The starting design was a nanobody (VHH) of 113 residues, set against a helical face of a bacterial HPt domain-containing protein. All structures and outcomes here were computed rather than measured, so every effect on binding is a prediction.

Target sequence: MEAINNLRSLGDEGDDTFLREIITIYLEDTPLRIADLKKSFHDGDKALFTRSAHTIKGSSANVGSSRVRSIAEQIEQRSKVEPIAGLADLIKELDQAYAEASKRLASYQV

Starting nanobody sequence: DVQLQASGGGSVQAGGSLRLSCVASQNIDDFFMIGWYRQVPGSQRERVALILAQMTIYAGSVEGRFTISRDNAKNSIYLQMNNLKPEDSAVYYCRAAGRNDYWGQGTQVTVSS

Co-folded model of the target and the binder:
């Protein structure tokens, strides 16, 4: 909850408008980055694959999605030193972690 | 109060390039989020390119064609727009947000077929 508390501290006391906006951006953008990751995996596009994982890692850190961040970091780091074809299980884990994170974060939108 | 002055818009043919600039009256380091939005009349403003705590996020429709950058020494935010398409036509607004939320006045980009 440290990342959420940090975002909340940027607004006035009791005003979560900015926090909600950042969470909304994450929830709208991250599915697109995961789609890029999956497409680049299918196409063998290592550069887009690594870049997509990097973006998911940083965006997840901003909103405190620690499991998504950790898996995205593993995907990014391994994609730099081994063929991306071997990372299918990590992509599946990322998908599951995002589904769990998005359910939790949705409570901040309303 | 912070002033954001946007410039660099104009008319270009499809495939062309433009570079938008936004100058802030104070340090842009003070803001959690800086970046560019755009708006077509009758629609909501949409996110184009953002820097959030040193991470960069692009709208899917502009990724690979647009590049956001910053120059903290000049309190400036830039948007390099390449391979422009008619659907990129809009008023482009810079934004700096954190504890406070500031918007530039907008600069018109028009891309003709």
């Amino acid at each position: 909850m440290e990342a959420i508390n940090n975002l909340r501290s940027l607004g006035d006391e009791g005003d979560d408008t900015f926090l909600r906006e950042i969470i909304t951006i994450y929830l709208e953008d991250t599915p697109l980055r995961i789609a890029d990751l999956k497409k680049s995996f299918h196409d063998g596009d290592k550069a887009l694959f690594t870049r997509s994982a990097h973006t998911i890692k940083g965006s997840s850190a901003n909103v405190g999605s620690s499991r998504v961040r950790s898996i995205a970091e593993q995907i990014e780091q391994r994609s730099k030193v081994e063929p991306i074809a071997g990372l299918a299980d990590l992509i599946k884990e990322l998908d599951q972690a995002y589904a769990e994170a998005s359910k939790r974060l949705a409570s901040y939108q309303v | 109060d912070v002033q954001l002055q946007a410039s660099g818009g104009g008319s270009v043919q499809a495939g062309g390039s433009l570079r938008l600039s936004c100058v802030a009256s104070q340090n842009i380091d003070d803001f959690f989020m800086i970046g560019w939005y755009r708006q077509v009349p009758g629609s909501q403003r949409e996110r184009v390119a953002l820097i959030l705590a040193q991470m960069t996020i692009y709208a899917g429709s502009v990724e690979g064609r647009f590049t956001i950058s910053r120059d903290n020494a000049k309190n400036s935010i830039y948007l390099q727009m390449n391979n422009l398409k008619p659907e990129d036509s809009a008023v482009y607004y810079c934004r700096a947000a954190g504890r406070n939320d500031y918007w530039g006045q907008g600069t018109q980009v028009t891309v003709s077929s």

Residues are numbered sequentially along each chain, without an antibody numbering scheme. In CDR1, Phe32 lay against the target's Leu7, Leu10, Phe18, Ile22 and Asn62, and the binder's Met33 also rested on Phe18. In CDR2, Leu52 touched target Ile22 and Ile57 touched target Asp29. From CDR3, Arg95 formed a salt bridge with target Glu21, Ala97 met target Phe18, and Arg99 hydrogen-bonded to the backbone of target Ser9 and Leu10.

In the framework, Arg47 leaned on target Ile25 and paired with Glu28, while the binder's Glu63 paired with target Arg33 but sat near the like-charged Asp36. This design was the first reference, the best so far, on which each trial was built and against which it was judged.

Trial 1 made the substitution A97Y in CDR3, where the small alanine had rested against target Phe18. The variant ranked worse. It could not be placed on the target with confidence, so its contacts were unknown. A tyrosine ring may have needed more room than the space beside Phe18 offered.

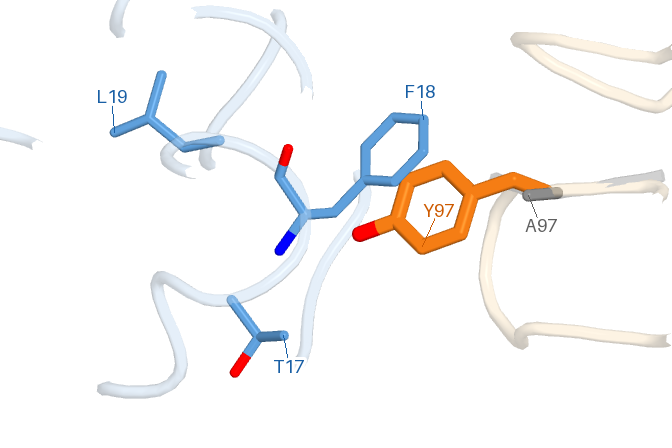
A97Y laid onto the reference pose near target Thr17, Phe18 and Leu19, with the old side chain gray, the new one orange and target residues blue. Each close-up shows one of several predicted models, with close polar atoms joined by dashes; a bond that most other predictions lack is treated as absent in the text.

Trial 2 was R95Y, at the CDR3 arginine that paired with target Glu21. Computed binding went down, and no reliable pose emerged. Tyrosine can donate a hydrogen bond but carries no positive charge, so the loss of the salt bridge was a likely cause.

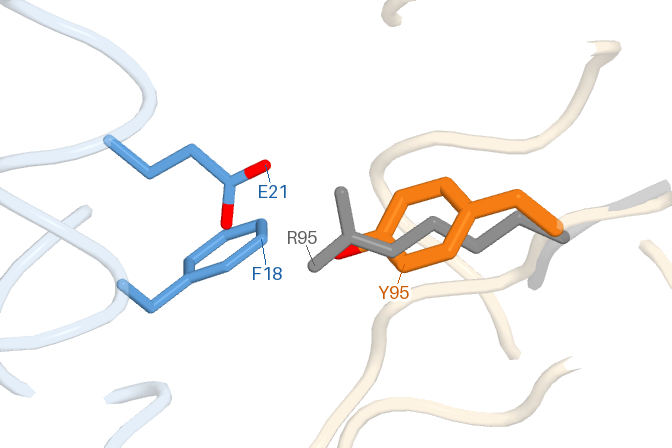
R95Y laid onto the reference pose, with target Phe18 and Glu21.

Trial 3 combined F32H in CDR1 with G98R in CDR3. Phe32 had filled the patch around target Leu7, Leu10, Phe18, Ile22 and Asn62, while Gly98 had only grazed Leu10 and Phe18. The pair ranked worse, with the binder's placement left uncertain. Both substitutions brought polar groups toward a mostly hydrophobic surface, and either could have been responsible.

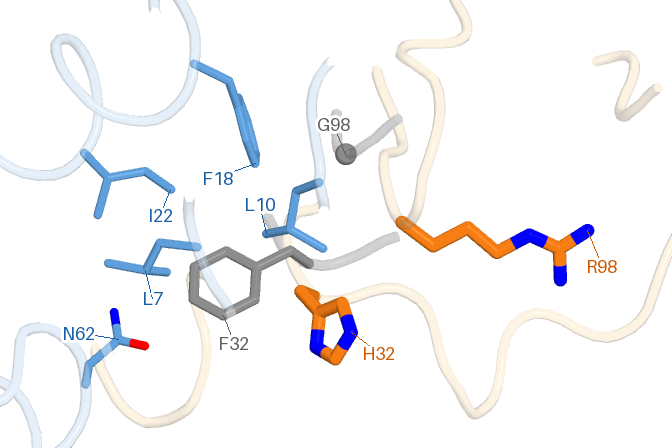
F32H and G98R, with target Leu7, Leu10, Phe18, Ile22 and Asn62.

Trial 4 paired L52Y with R99A. Leu52 in CDR2 had touched target Ile22, and Arg99 in CDR3 had bonded to the backbone of target Ser9 and Leu10. Computed binding went down, and the model gave no dependable pose. The larger ring at position 52 might have crowded the interface, but its effect could not be separated from that of the alanine.

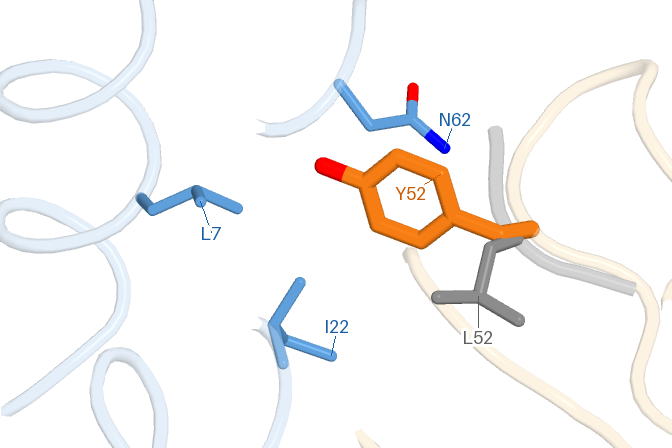
L52Y laid onto the reference pose, with target Leu7, Ile22 and Asn62.

Trial 5 joined A53N with R99G. Ala53 in CDR2 had only brushed target Asn62, and Arg99 had held its hydrogen bonds to target Ser9 and Leu10. This variant ranked better and became the reference. Gly99 gave up the bond to Ser9 but kept the backbone-to-backbone bond with Leu10, which needs no side chain. Asn53 still made only slight contact with Asn62.

Elsewhere, the binder's Leu52 left target Ile22 and gained a backbone hydrogen bond to Asn62, and its Glu63 formed a salt bridge with target Arg51. The loops may have settled more comfortably, though neither substitution could be credited alone.

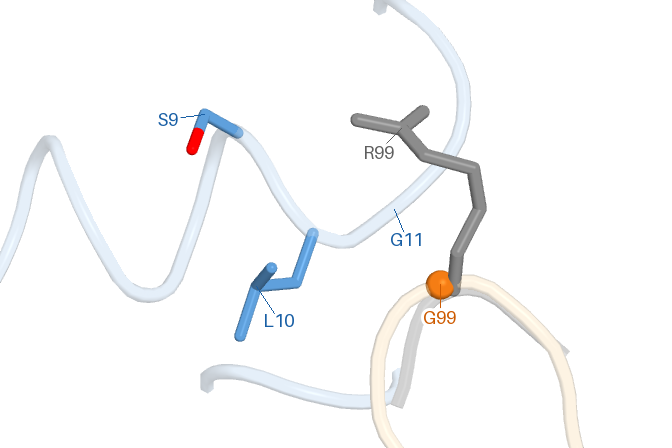
R99G, with target Ser9, Leu10 and Gly11.

Trial 6 was D30N, at a CDR1 aspartate with no lasting contact with the target. Computed binding went up, and the substitution was carried forward in the new reference. Asn30 had no stable contact either, so the contacts did not explain the gain. Removing a negative charge may have suited a target rich in acidic residues.

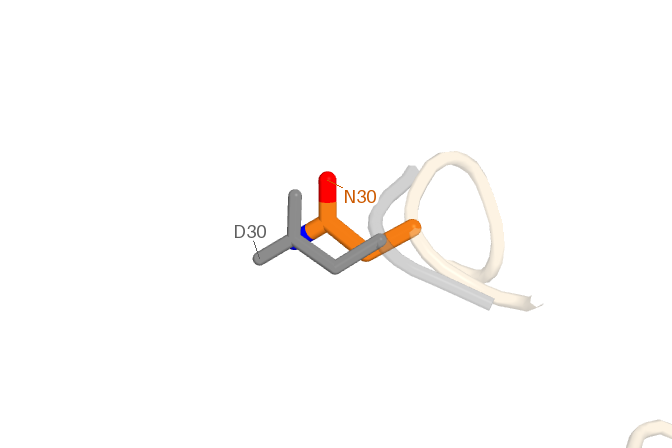
D30N, with no target residue close enough to be drawn.

Trial 7 made A97S, at the CDR3 alanine that by then only skimmed target Phe18. The variant ranked far worse. Serine touched Phe18 just as lightly, leaving the size of the drop unexplained. A hydroxyl may have been costly beside a hydrophobic ring, and together with the tyrosine result this suggested a preference for a small, nonpolar residue.

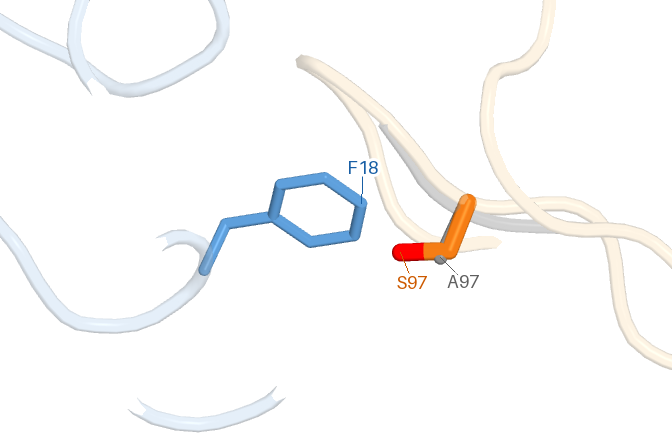
A97S, with target Phe18.

Trial 8 was G99L, at the CDR3 glycine whose backbone bonded to that of target Leu10. Computed binding went down sharply. Leu99 lay against Leu10, but the backbone hydrogen bond was gone. The new hydrophobic contact apparently did not make up for it. Arginine had kept that bond, so bulk alone was an unlikely explanation, and leucine may instead have shifted the loop.

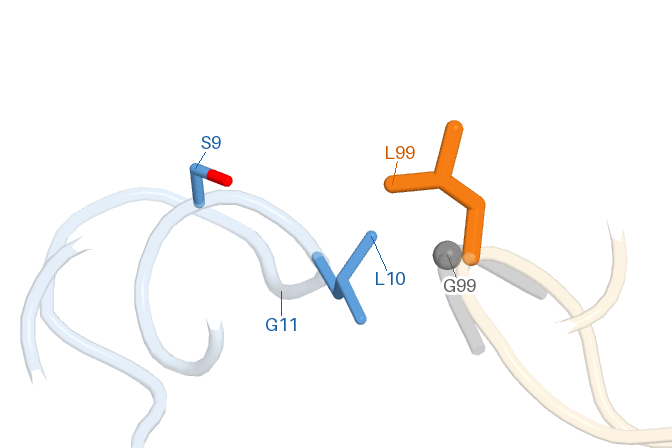
G99L, with target Ser9, Leu10 and Gly11.

Trial 9 introduced F32P in CDR1, replacing the ring that lay among target Leu7, Leu10, Phe18, Ile22 and Asn62. It ranked far worse and yielded no trustworthy pose. Proline has little reach and restricts the backbone, so it probably left the patch uncovered and may also have bent the loop.

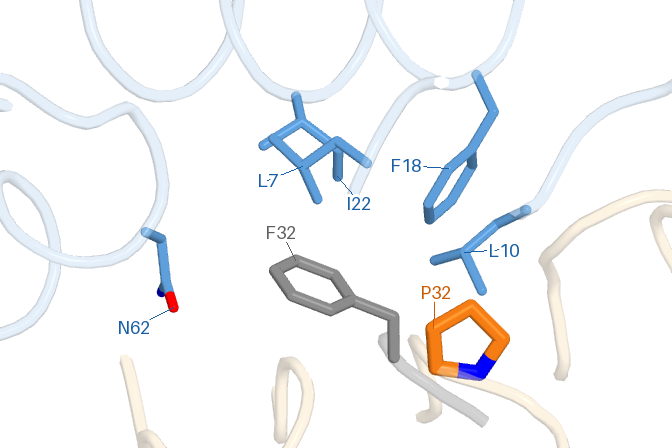
F32P, with target Leu7, Leu10, Phe18, Ile22 and Asn62.

Trial 10 combined I57P with G99D. Ile57 in CDR2 had rested on target Asp29, and Gly99 had made the backbone bond to target Leu10. Computed binding went down by a large margin. Pro57 touched target Ile25 as well as Asp29, whereas Asp99 lost the backbone bond and merely grazed Ser9 and Leu10.

Among other binder residues, Tyr37 gained a hydrogen bond to target Glu21, Leu52 returned to Ile22, and Gln54 took over from Met55 against Gly58. The missing backbone bond echoed trial 8, although the proline or the added negative charge could also have contributed.

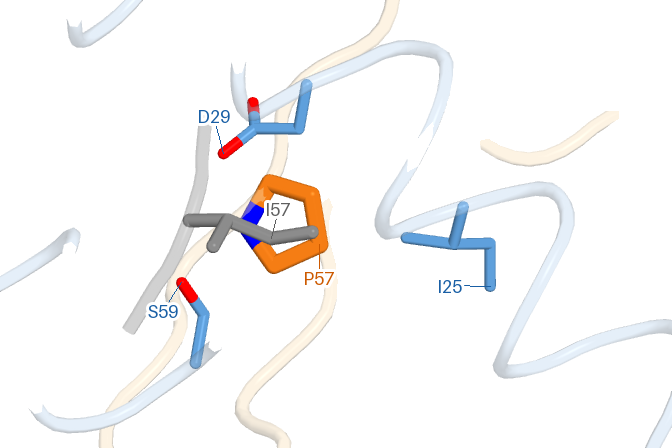
I57P, with target Ile25, Asp29 and Ser59.

Trial 11 was R95E, reversing the charge of the CDR3 residue paired with target Glu21. The design ranked far worse. The binder adopted a different pose, in which Glu95 had no persistent contact with the target. Repulsion from Glu21 was the likely reason, and this agreed with R95Y in pointing to a need for the salt bridge.

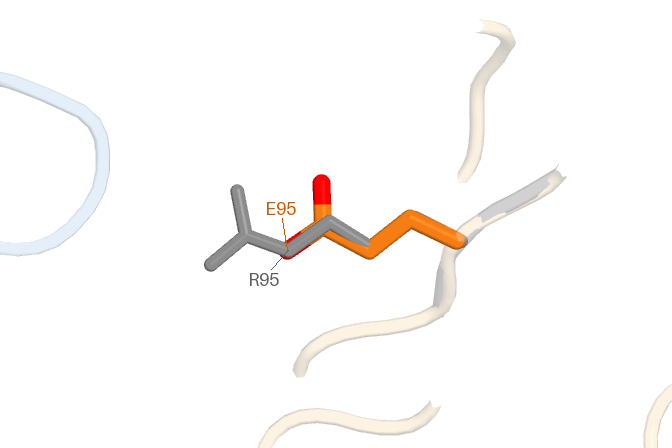
R95E, with the reference binder laid onto the new pose and no target residue close enough to be drawn.

Trial 12 made M55T in CDR2, where the methionine had stretched across the target's His54, Thr55 and Gly58. Computed binding went up, making this variant the reference. The binder's new threonine touched only Gly58, so the gain did not come from broader contact. A short, branched side chain may have fitted the helix surface at Gly58 with less loss of flexibility than a long methionine.

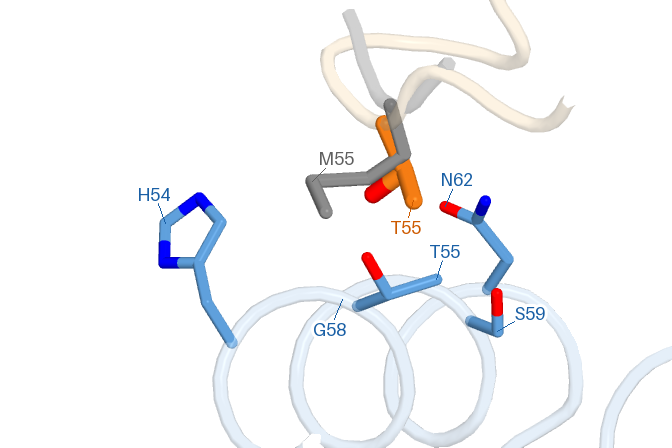
M55T, with target His54, Thr55, Gly58, Ser59 and Asn62.

Trial 13 was F31S, at a CDR1 phenylalanine that had no regular contact with the target. The variant ranked far worse, and its pose could not be established. Direct contacts offered no explanation. The ring may have supported the loop from within the nanobody, helping to position its neighbor Phe32.

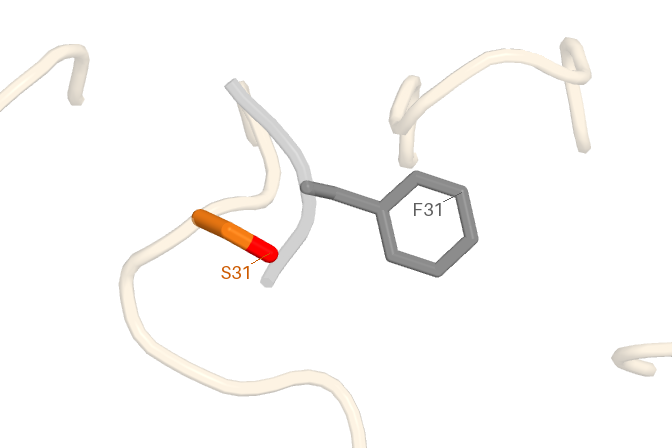
F31S laid onto the reference pose, with no target residue close enough to be drawn.

Trial 14 put F32G together with R95K. Phe32 had covered the patch around target Leu10 and Phe18, and Arg95 had paired with target Glu21. Computed binding went down steeply, with no convincing placement of the binder. Glycine removed the ring entirely, which might have been enough by itself. Lysine kept the positive charge, but whether it could stand in for arginine remained open.

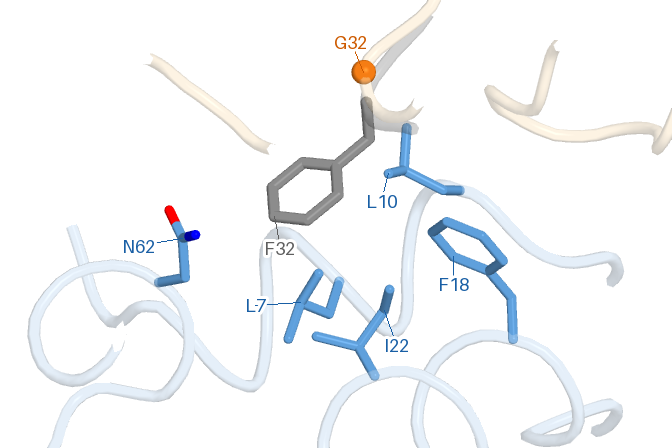
F32G laid onto the reference pose, with target Leu7, Leu10, Phe18, Ile22 and Asn62.

Trial 15 changed adjacent CDR1 residues with F32M and M33L. Phe32 had touched target Leu7, Leu10, Phe18, Ile22 and Asn62, and Met33 had touched Phe18. The pair ranked worse. Met32 kept those contacts except for Ile22, Leu33 stayed on Phe18, and the binder's Glu63 came near the like-charged target Asp36. A flexible chain may have filled the patch less well than a flat ring, though the two substitutions were not tested apart.

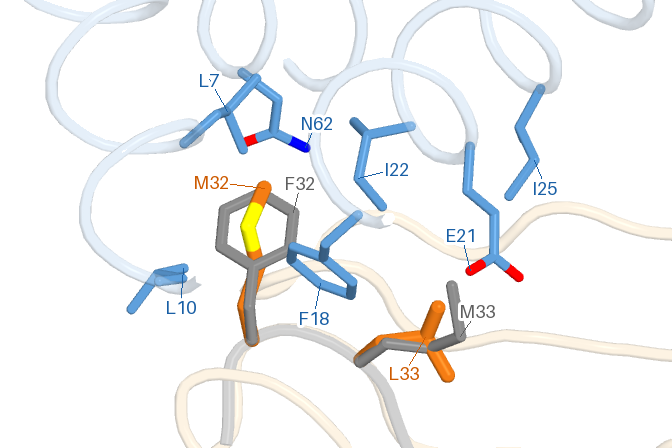
F32M and M33L, with target Leu7, Leu10, Phe18, Glu21, Ile22, Ile25 and Asn62.

Trial 16 made F32L alone, exchanging the ring on that same target patch for a branched aliphatic side chain. It ranked far worse. Leu32 reached target Leu10 and Phe18 but lost Leu7, Ile22 and Asn62, although the binder's Leu52 regained contact with Ile22. Hydrophobicity alone seemed insufficient without the length to span the patch.

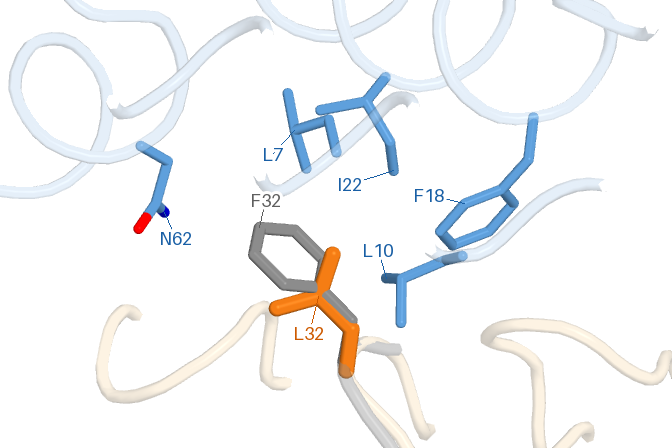
F32L, with target Leu7, Leu10, Phe18, Ile22 and Asn62.

Trial 17 was T55N, at the CDR2 threonine resting on target Gly58. Computed binding went down. Asn55 stayed on Gly58 and added a hydrogen bond to target Ser59, so the contacts alone did not account for the decline. The bond may not have repaid the cost of stripping water from the amide, or threonine's branched shape may have fitted better.

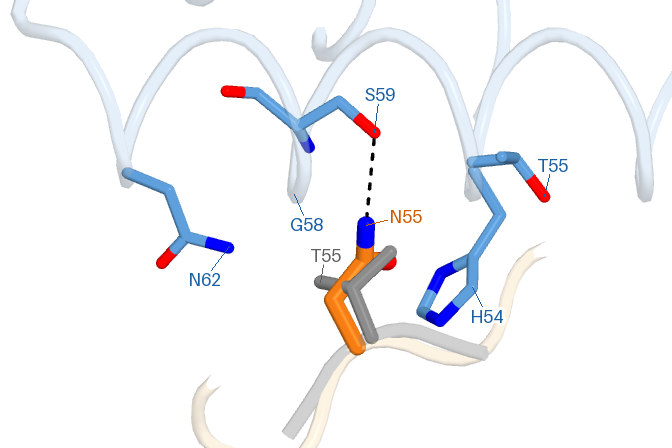
T55N, with target His54, Thr55, Gly58, Ser59 and Asn62.

Trial 18 made F32Y, adding a hydroxyl to the CDR1 ring that touched target Leu7, Leu10, Phe18, Ile22 and Asn62. The variant ranked worse. Tyr32 kept the hydrophobic contacts but lost Asn62, while the binder's Glu63 picked up a salt bridge with target Arg51 that had come and gone earlier. The hydroxyl had no evident partner and may have nudged the ring out of position.

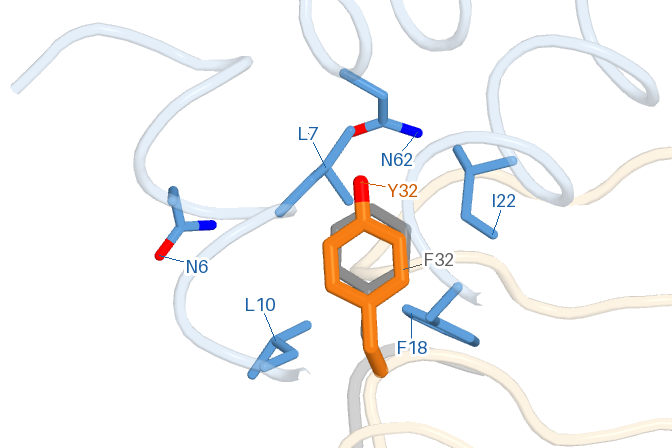
F32Y, with target Asn6, Leu7, Leu10, Phe18, Ile22 and Asn62.

The best design overall was the reference from trial 12, carrying D30N, A53N, M55T and R99G. It ranked far better than the start, and its predicted interface was confident. In that model, the binder's Asn53 joined Leu52 in hydrogen-bonding to target Asn62.

Final nanobody sequence: DVQLQASGGGSVQAGGSLRLSCVASQNIDNFFMIGWYRQVPGSQRERVALILNQTTIYAGSVEGRFTISRDNAKNSIYLQMNNLKPEDSAVYYCRAAGGNDYWGQGTQVTVSS

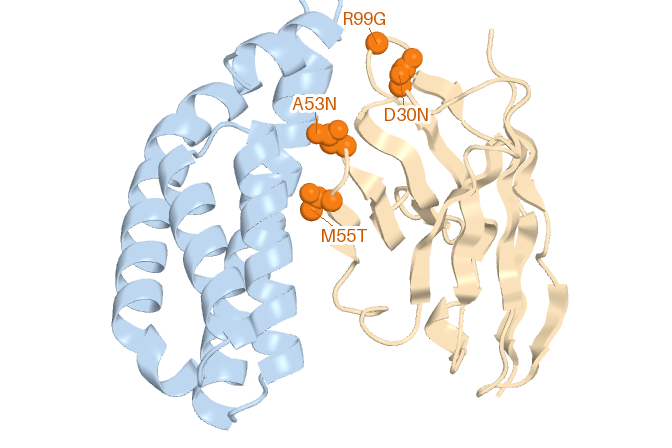
The whole final complex, with the target pale blue, the binder pale orange and the side chains that differ from the start shown as orange spheres.

Against this target, the predictions favored phenylalanine at binder position 32, spanning target Leu7, Leu10, Phe18, Ile22 and Asn62, and arginine at 95, facing Glu21. They favored a small nonpolar residue at 97 beside target Phe18, and a residue at 99 that preserved the backbone bond to Leu10, glycine in the best design. Around this core, they favored a compact threonine at 55 against target Gly58, neutral asparagine over aspartate at 30, and keeping Phe31. The binder's Asn53 and Met33 belonged to the best interface but were never tested singly, nor were Leu52 and Ile57, and Arg47 stayed unchanged against target Ile25 and Glu28.

The changes to avoid, by these predictions, were shorter or more polar side chains at 32, loss or reversal of the charge at 95, bulk or a hydroxyl at 97, and substitutions at 99 that traded the backbone bond for side-chain contact.